# Editing a minibinder against a hydroxymethylpyrimidine transporter ATPase

The target is the ATPase component of a bacterial hydroxymethylpyrimidine ABC transporter.

Target sequence: MLAQDEILATFQLTAVRDKYPHELSGGMRQRVALLRTYLFGHKLFLLDEAFSALDEMTKMELHAWYLEIHKQLQLTTLIITHSIEEALSLSDRIYILKNRPGQIVSEIKLDWSEDEDKEVQKIAYKRQILAELGLDK

Starting binder sequence: MSELQKKLVDKAADEVLKEFLEDNPEEAGIDKEKEREEIFGRIAEFIDILRKKGDEPVLLAVANSNYDLASGIGRAAVEIIRELEEAAKNQ

In silico complex, binder last:
């Protein structure tokens, strides 16, 4: 288990250690909430539309931050989102839920090739996801 | 699945269905027993997926047509896994 100072550094919260809750940005409050989950002893995280209320710049910063702590702490994360872009940015494997009660209709393992432009690959995966959801043309 | 896991999933399926019907009163006419059984199966399925070690550190469910059920199913799976881990520590 990490020492308190090491845990704050790992979550990139050292700079806000002495701040009151109202002094924290929305992005920093999200980081504190995830730190509290980790300190409770759980390595299984649920992100249920966790970033949807944030502006795009803050959301991008939180995505990069979460990917870093997730790797460092070897967390397992379930993300529930309706955002295809978020799914492609954050996950290694996508389960597409459709119909009631959210049946898994497709499983997509993201396997990024170094030989092809990542943005081209994102477009291909996005089209695949839209097709599975019945939202393509 | 263990007897404890089965009991927890059973209880969670009831709770997920109840919350769904409260949020969607127009669905009062569905086959509740069939829907409950399917919710039970989905919770169990996600528990199996999430307990897979080490090679799938980030998973995502993308839901289009019934997001409230996806959230309930996901929360139940995570909470049950956490509870099973806590029970194991008491050994």
């Amino acid at each position: 288990m990490l020492a308190q100072d090491e845990i704050l550094a790992t979550f990139q919260l050292t700079a806000v250690r002495d701040k009151y809750p109202h002094e924290l940005s929305g992005g920093m409050r999200q980081r504190v909430a995830l730190l509290r989950t980790y300190l409770f002893g759980h390595k299984l995280f649920l992100l249920d539309e966790a970033f949807s209320a944030l502006d795009e710049m803050t959301k991008m910063e939180l995505h990069a931050w979460y990917l870093e702590i997730h790797k460092q702490l070897q967390l397992t994360t379930l993300i529930i989102t309706h955002s295809i872009e978020e799914a492609l940015s954050l996950s290694d494997r996508i389960y597409i839920l459709k119909n009631r009660p959210g049946q898994i209709v497709s499983e997509i393992k993201l396997d990024w090739s170094e030989d092809e432009d990542k943005e081209v690959q994102k477009i291909a995966y996005k089209r695949q996801i839209l097709a599975e959801l019945g939202l393509d043309k | 699945m263990s007897e404890l896991q089965k009991k927890l999933v059973d209880k969670a399926a009831d709770e997920v269905l109840k919350e769904f019907l409260e949020d969607n009163p127009e669905e009062a006419g569905i086959d509740k027993e069939k829907e409950r059984e399917e919710i039970f199966g989905r919770i169990a399925e996600f528990i199996d997926i999430l307990r897979k070690k080490g090679d799938e550190p980030v998973l995502l469910a993308v839901a289009n047509s019934n997001y409230d059920l996806a959230s309930g199913i996901g929360r139940a799976a995570v909470e049950i896994i956490r509870e099973l881990e806590e029970a194991a520590k008491n050994q």

All structures and outcomes described here are computed predictions, not laboratory measurements.

## Candidate 1

The starting binder, the first baseline, receives p.Gly54Pro and p.Val62Asn. Its loop residue Gly54 has no steady contact, and strand residue Val62 grazes target Thr81, Tyr95 and Leu97.

The pair is computed to be strongly unfavorable and is discarded. The binder adopts a different pose, with Asn62 hydrogen-bonding to target His70 and Leu75, and Pro54 brushing target Arg100. Polar asparagine may suit valine's largely nonpolar site poorly, though the edits are not separated.

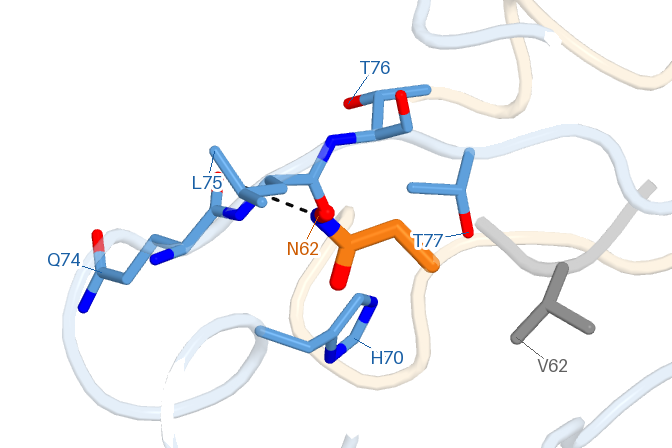
Edit p.Val62Asn (old side chain gray, new orange) near target His70, Leu75 and Thr76 (blue), with the old binder overlaid on the new pose. Each close-up shows one of several predicted models, with close polar atoms joined by dashes; the text counts only contacts that most of the models share.

## Candidate 2

Edits p.Glu56Asp and p.Ala61Leu both alter the binder's strand. Glu56 lightly touches target Thr76, as Ala61 does target Ile79 and Tyr95.

The result is computed to be strongly unfavorable, so the baseline stands. No reliable pose emerges, leaving no contacts to explain the loss.

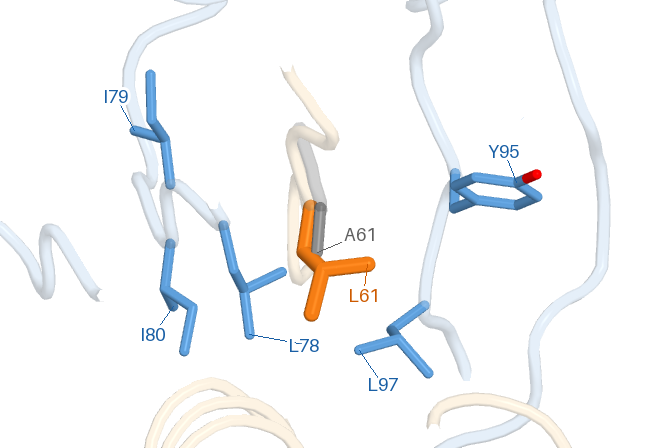
Edit p.Ala61Leu with target Ile79, Tyr95 and Leu97.

## Candidate 3

This candidate combines p.Lys53His and p.Tyr67Leu. Binder Lys53, in a loop, has no regular partner. Tyr67, in the third helix, hydrogen-bonds to target Asp48 and the Ile80 backbone and lies against target Glu49, Ile80 and Thr81.

The combination is computed to be favorable and becomes the baseline. His53 rests against target Arg93 and hydrogen-bonds to target Tyr95. Binder Leu67 gives up the tyrosine's hydrogen bonds but contacts target Glu49, Ile80 and His82, while the backbone of binder Gly54 bonds to target Thr76. Anchoring the loop may explain the gain, but either edit could contribute.

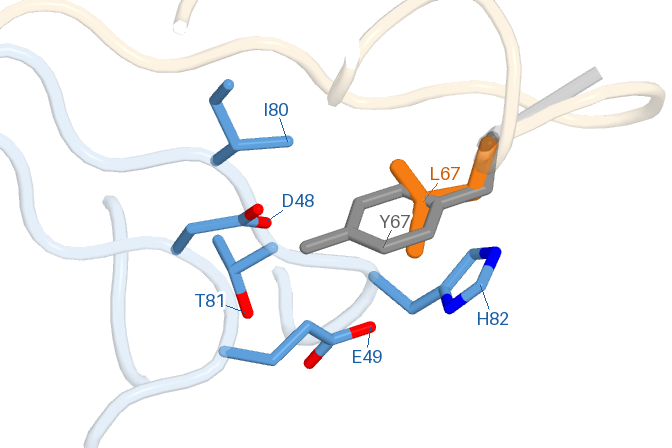
Edit p.Tyr67Leu with target Asp48, Glu49, Ile80 and His82.

## Candidate 4

Next come p.Leu50Met and p.Ala70Pro, in the binder's second and third helices. Leu50 sits against target Leu44 and Leu78; Ala70 skims target Ile80, Leu97 and Pro101.

These edits are computed to be strongly unfavorable and are dropped. The complex cannot be modelled with confidence. Proline lacks the backbone NH that a helix needs, making it the likelier cause.

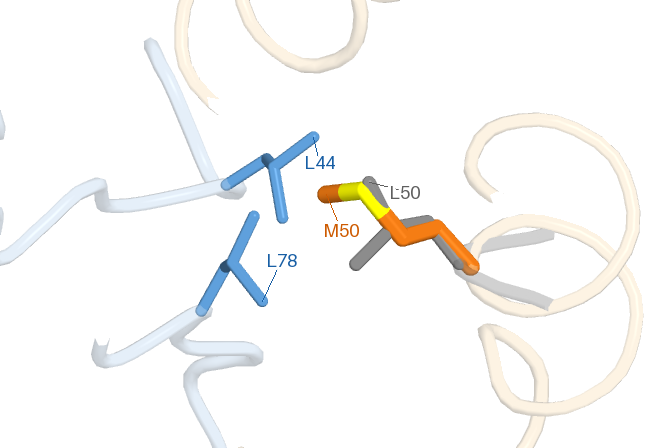
Edit p.Leu50Met with target Leu44 and Leu78, the variant overlaid on the earlier pose.

## Candidate 5

Here p.Gly54Pro accompanies p.Pro57Ile. Binder Gly54 bonds through its backbone to target Thr76. Pro57, in the strand, touches target His70 and Asp92 and shares a backbone hydrogen bond with target Thr77.

Computed to be favorable, this candidate replaces the baseline. Pro54 only brushes target Thr76, but Ile57 nestles among target Tyr66, His70, Thr77, Ile79, Leu90 and Ser91 and pairs its backbone with target Asp92 and Arg93. Binder Glu56 takes over the pairing with target Thr77. Isoleucine probably helps by supplying both a backbone NH and a branched, nonpolar side chain, although it is not tested alone. Pro54 is evidently tolerable here, which casts suspicion on Asn62 in candidate 1.

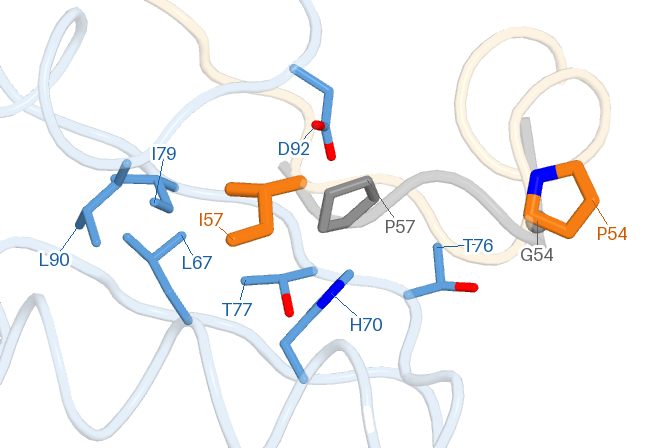
Edits p.Pro57Ile and p.Gly54Pro with target His70, Thr76, Ile79, Leu90 and Asp92.

## Candidate 6

The strand now receives p.Glu56Trp and p.Leu59Ile. Binder Glu56 forms a salt bridge with target Arg93, touches Asp92, and makes backbone bonds to His70 and Thr77. Binder Leu59 lies against target Ile79, Thr81, Ala87 and Ile94.

The pair is computed to be unfavorable and is not kept. Trp56 touches target Asp92 and Arg93 but loses the salt bridge and the His70 bond; Ile59 trades target Thr81 for Ser91. Binder His53 and Glu35 also lose their links to target Arg93 and Arg100, respectively. A bulky ring may disturb this polar network.

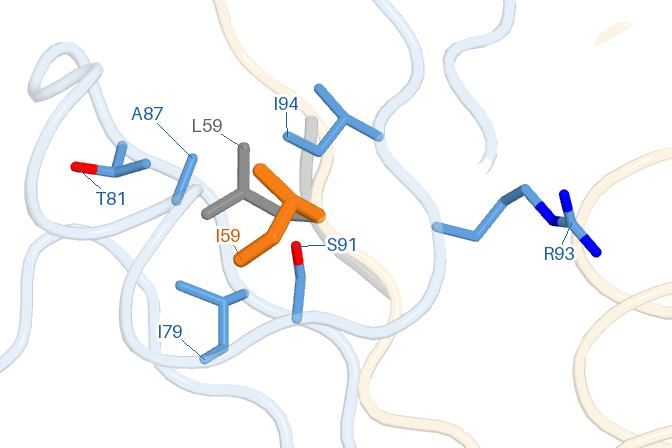
Edit p.Leu59Ile with target Ile79, Ala87, Ser91 and Ile94.

## Candidate 7

Edits p.Glu35Asp and p.Glu56Leu alter the binder's salt-bridge partners for target Arg100 and Arg93, respectively.

The outcome is computed to be neutral, and the baseline stays. Shorter Asp35, in the second helix, touches target Pro101 instead. Leu56 takes over much of binder Ile57's site, including target Tyr66, His70 and Leu90, while binder Asp55 pairs with target Thr77. The strand appears to slip by one residue, which may compensate for the lost bridges.

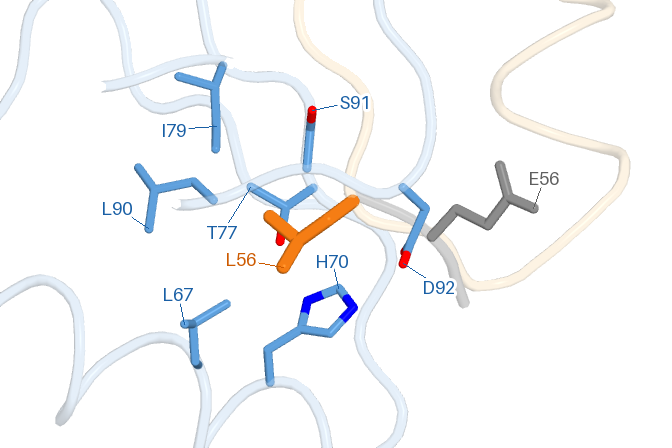
Edit p.Glu56Leu with target His70, Thr77, Leu90 and Asp92.

## Candidate 8

This candidate joins p.Glu56Tyr with p.Ser71Ala. Binder Glu56 again starts bridged to target Arg93, and Ser71, in the third helix, hydrogen-bonds to target Asp48.

The change is computed to be strongly unfavorable and is set aside. In a different pose, Tyr56 meets target Leu133 and Ala71 meets target Tyr95. As in candidate 6, an aromatic residue at 56 may fit poorly, but losing the serine hydroxyl could also matter.

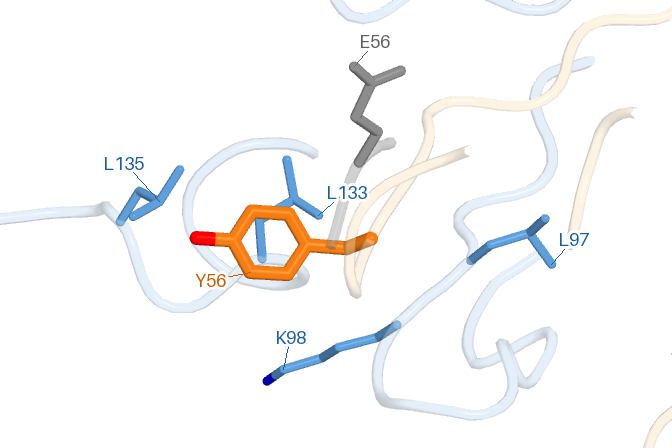
Edit p.Glu56Tyr with target Leu97, Leu133 and Leu135, the old binder overlaid on the new pose.

## Candidate 9

The edits are p.Arg42Tyr and p.Asn64Val. Binder Arg42, in the second helix, skims target Pro101 through Ile104, and loop residue Asn64 grazes target Leu133.

Together they are computed to be neutral and are not retained. Tyr42 lies along target Gly102 through Ile104, hydrogen-bonding to the Gly102 backbone, and Val64 reaches target His82. Losses elsewhere, including binder Glu27's salt bridge to target Arg100, may cancel these gains.

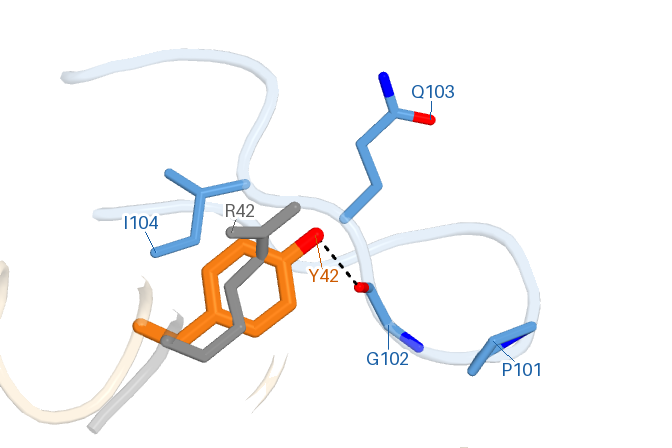
Edit p.Arg42Tyr with target Pro101, Gly102, Gln103 and Ile104.

## Candidate 10

Now p.Arg42Tyr is paired with p.Ala63Tyr. Binder Arg42 skims the same stretch, while strand residue Ala63 rests against target Leu133.

This pairing is also computed to be neutral, leaving the baseline intact. Tyr42 hydrogen-bonds to the target backbone from Gly102 to Ile104, and Tyr63 meets target Leu135. Binder Ile39 and Leu69 both leave target Pro101, so the tyrosines may merely redistribute contact.

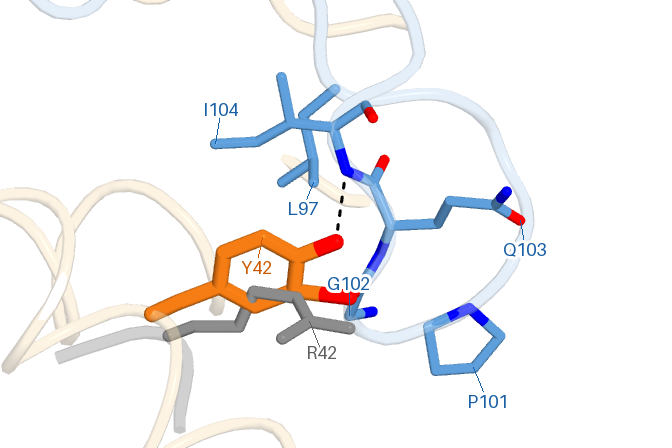
Edit p.Arg42Tyr with target Leu97, Gly102, Gln103 and Ile104.

## Candidate 11

Edits p.Glu35Ala and p.Glu45Asp shorten side chains in the binder's second helix. Glu35 forms a salt bridge with target Arg100; Glu45 lightly touches target Ile104.

The effect is computed to be neutral, and neither edit is kept. Ala35 only grazes target Pro101, while Asp45 settles against target Ile104. The bridge seems dispensable, perhaps because binder Glu27 also serves that arginine.

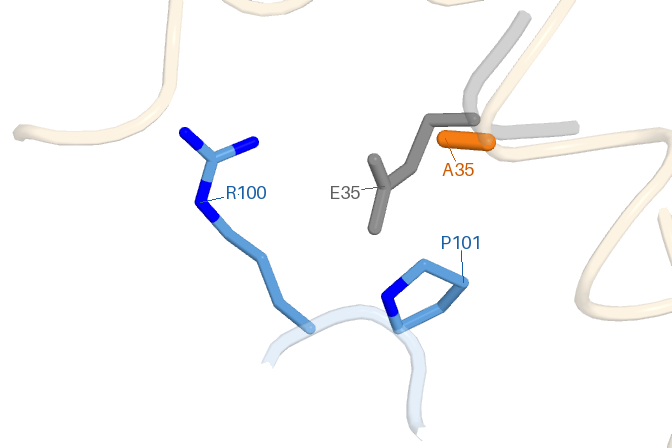
Edit p.Glu35Ala with target Arg100 and Pro101.

## Candidate 12

This candidate carries p.Ser65Asn and p.Leu67Ala. The binder's loop residue Ser65 brushes target Asn99, and its Leu67 touches target Glu49.

It is computed to be neutral, so the baseline holds. Neither new residue has a steady contact, suggesting that these side chains contribute little here.

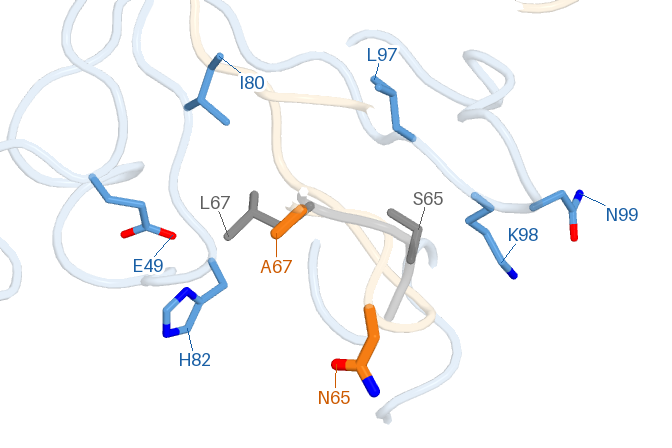
Edits p.Leu67Ala and p.Ser65Asn with target Glu49, Ile80 and Asn99.

## Candidate 13

Edits p.Glu38Leu and p.Val62Leu both introduce leucine. Binder Glu38, in the second helix, contacts target Pro101. Binder Val62 touches target Leu97 and pairs its backbone with target Thr81.

The leucines are computed to be neutral and are not adopted. Both side-chain contacts persist, although binder positions 60 and 62 lose their backbone bonds to target Thr81. Unlike asparagine, leucine keeps position 62 nonpolar, which may be why it is tolerated.

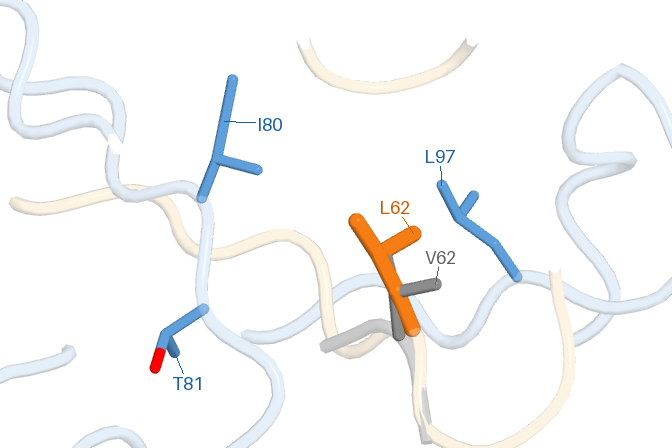
Edit p.Val62Leu with target Ile80, Thr81 and Leu97.

## Candidate 14

Next are p.Glu27Asn and p.Leu59Met. The binder's loop residue Glu27 bridges to target Arg100, while its Leu59 contacts target Ile79, Thr81, Ala87 and Ile94.

Again the result is computed to be neutral, and the baseline remains. Uncharged Asn27 only brushes the arginine, suggesting that this bridge is also expendable. Flexible, nonpolar Met59 reproduces leucine's contacts.

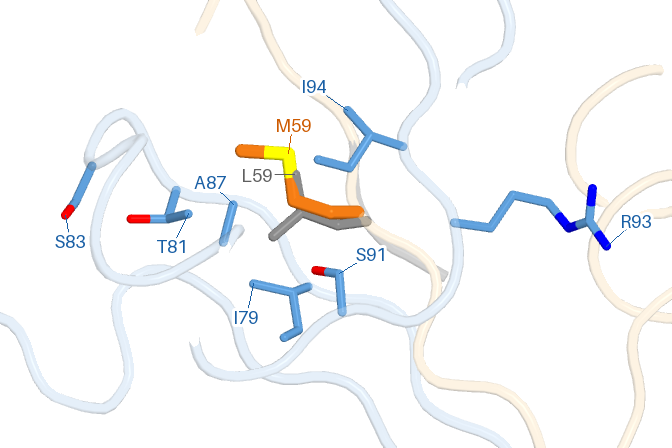
Edit p.Leu59Met with target Ile79, Thr81, Ala87 and Ile94.

## Candidate 15

Edits p.Asp55Ser and p.Ser65Gln fall in the loops flanking the binder's strand. Asp55 touches target Gln74 and bonds through its backbone to target Thr76; Ser65 grazes target Asn99.

The pair is computed to be neutral and is not carried forward. Ser55 makes backbone bonds to target His70 and Thr76, and Gln65 finds no lasting partner. Position 55 probably acts mainly through its backbone.

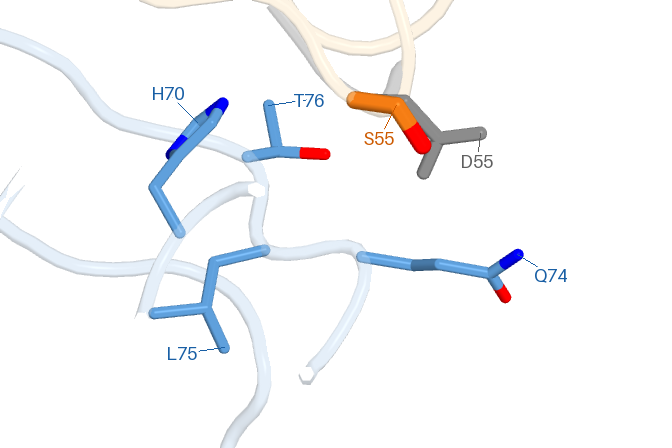
Edit p.Asp55Ser with target His70, Gln74 and Thr76.

## Candidate 16

Here p.Leu59Gly and p.Ala61Ile alter the same face of the binder's strand. Leu59 lies against target Ile79, Thr81, Ala87 and Ile94. Ala61 contributes only backbone pairing, with target Tyr95 and Leu97.

The exchange is computed to be favorable and becomes the baseline. Both positions keep their backbone bonds. Ile61 takes over target Ala87 and Ile94 and also reaches target Ile84 and Ile129, while binder Ser65 gains a bond to the backbone of target Asn99. Glycine may make room for isoleucine to fill this hydrophobic patch more fully. That would fit candidate 2, where Leu61 sits beside an intact Leu59, but no candidate isolates either edit.

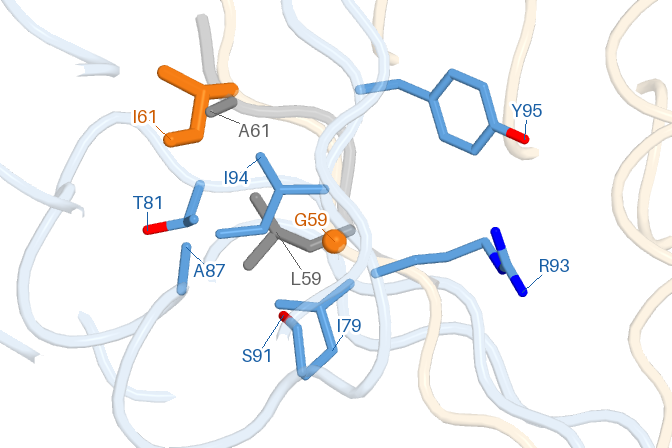
Edits p.Ala61Ile and p.Leu59Gly with target Ile79, Ala87, Ile94 and Tyr95.

## Candidate 17

The binder's third helix receives p.Leu67Phe and p.Ile73Leu. Leu67 now only skims target Glu49 and Ile80, and Ile73 rests against target Pro101.

These edits are computed to be neutral and are left out. Phe67 covers target Glu49, Ile80, Thr81 and His82, but Leu73 loosens from the proline and binder Ser65 loses its hydrogen bond. The changes may offset each other.

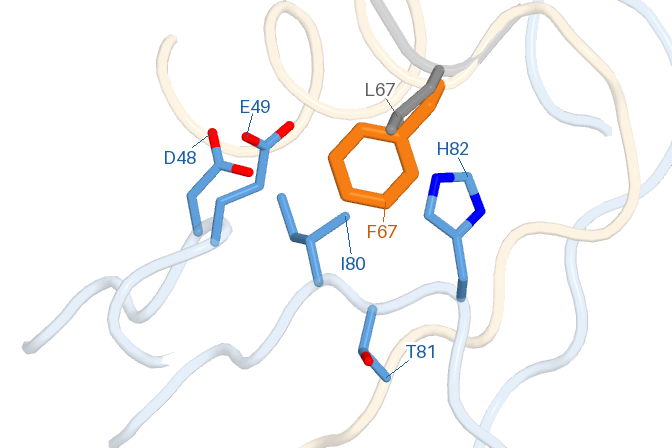
Edit p.Leu67Phe with target Glu49, Ile80, Thr81 and His82.

## Candidate 18

Edits p.Glu38Lys and p.Phe46Trp lie in the second helix. Binder Glu38 touches target Pro101, and binder Phe46 sits against target Leu97 and Ile104.

The candidate is computed to be neutral, and the baseline is unchanged. Both replacements keep the same partners. Charge at 38 appears unimportant, as expected beside an uncharged proline, and the larger ring offers no evident advantage.

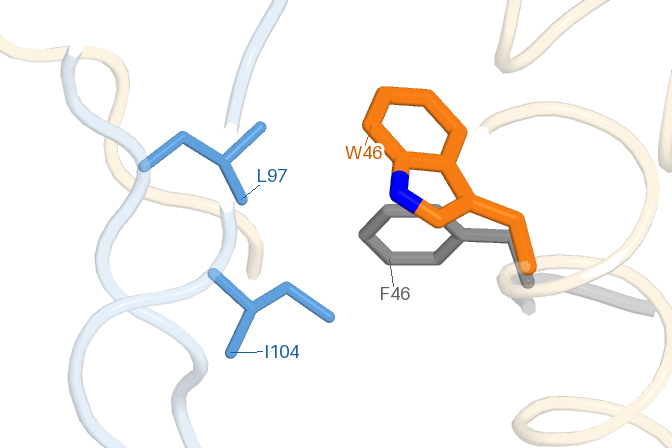
Edit p.Phe46Trp with target Leu97 and Ile104.

## Candidate 19

This candidate combines p.Phe46Tyr with p.Arg82Ser. Binder Phe46 contacts target Leu97 and Ile104. Binder Arg82, in the third helix, touches target His42 and hydrogen-bonds to the backbone of target Leu44.

The combination is computed to be neutral and is not kept. Tyr46 only grazes target Leu78 and Leu97, and Ser82 only brushes target His42. New nonpolar contacts from binder Leu50, Leu60 and Val62 may compensate.

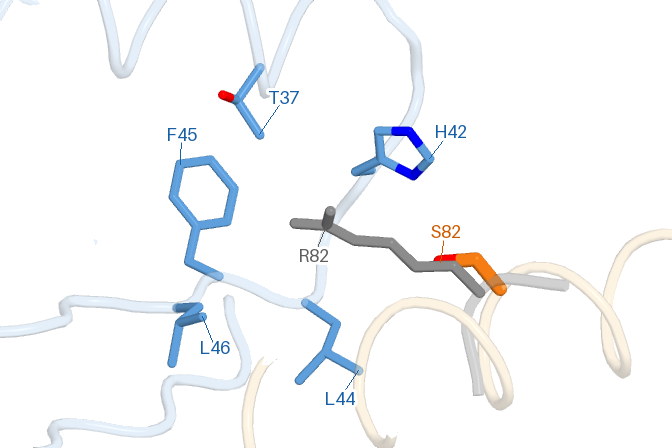
Edit p.Arg82Ser with target His42, Leu44 and Leu46.

## The resulting design

Candidate 16 is the best overall, carrying p.Lys53His, p.Gly54Pro, p.Pro57Ile, p.Leu59Gly, p.Ala61Ile and p.Tyr67Leu. It is computed to be strongly favorable relative to the start, with a confidently predicted interface.

Final binder sequence: MSELQKKLVDKAADEVLKEFLEDNPEEAGIDKEKEREEIFGRIAEFIDILRKHPDEIVGLIVANSNLDLASGIGRAAVEIIRELEEAAKNQ

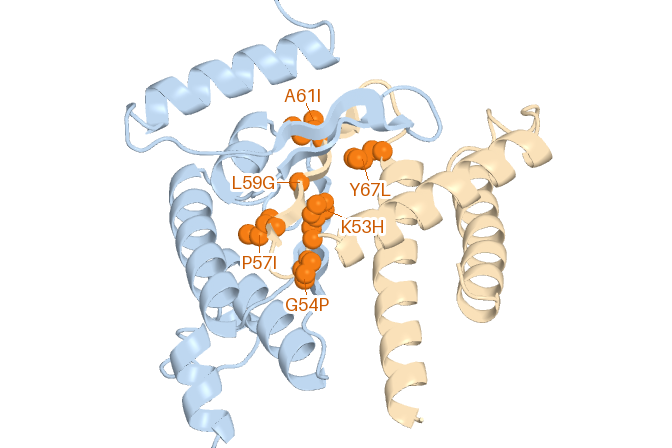
The final complex, with the target pale blue, the binder pale orange, and side chains that differ from the start as orange spheres.

## What the predictions favor

Above all, the predictions favor a binder strand, residues 56 to 63, whose backbone pairs with target Thr77 to Thr81 on one side and Asp92 to Leu97 on the other. It needs branched, nonpolar side chains: Ile57 toward target Tyr66, Ile79 and Leu90, and Ile61 toward target Ile84, Ala87, Ile94 and Ile129, with tiny Gly59 between them. Binder Val58 and Leu60 cover the opposite face, and His53 and Glu56 provide polar partners for target Arg93.

The binder's helices add nonpolar cover, with Phe46 against target Leu97 and Ile104, and Leu50, Val78 and Ile81 over the patch formed by target Leu44, Leu46 and Leu78. Binder positions 38, 42, 65 and 67 appear permissive, and either salt bridge to target Arg100 seems expendable.

Because the edits come in pairs, the cautions are inferences. The predictions argue against proline at strand position 57 or helix position 70, aromatic residues or aspartate at 56, asparagine at 62, and large side chains at both 59 and 61.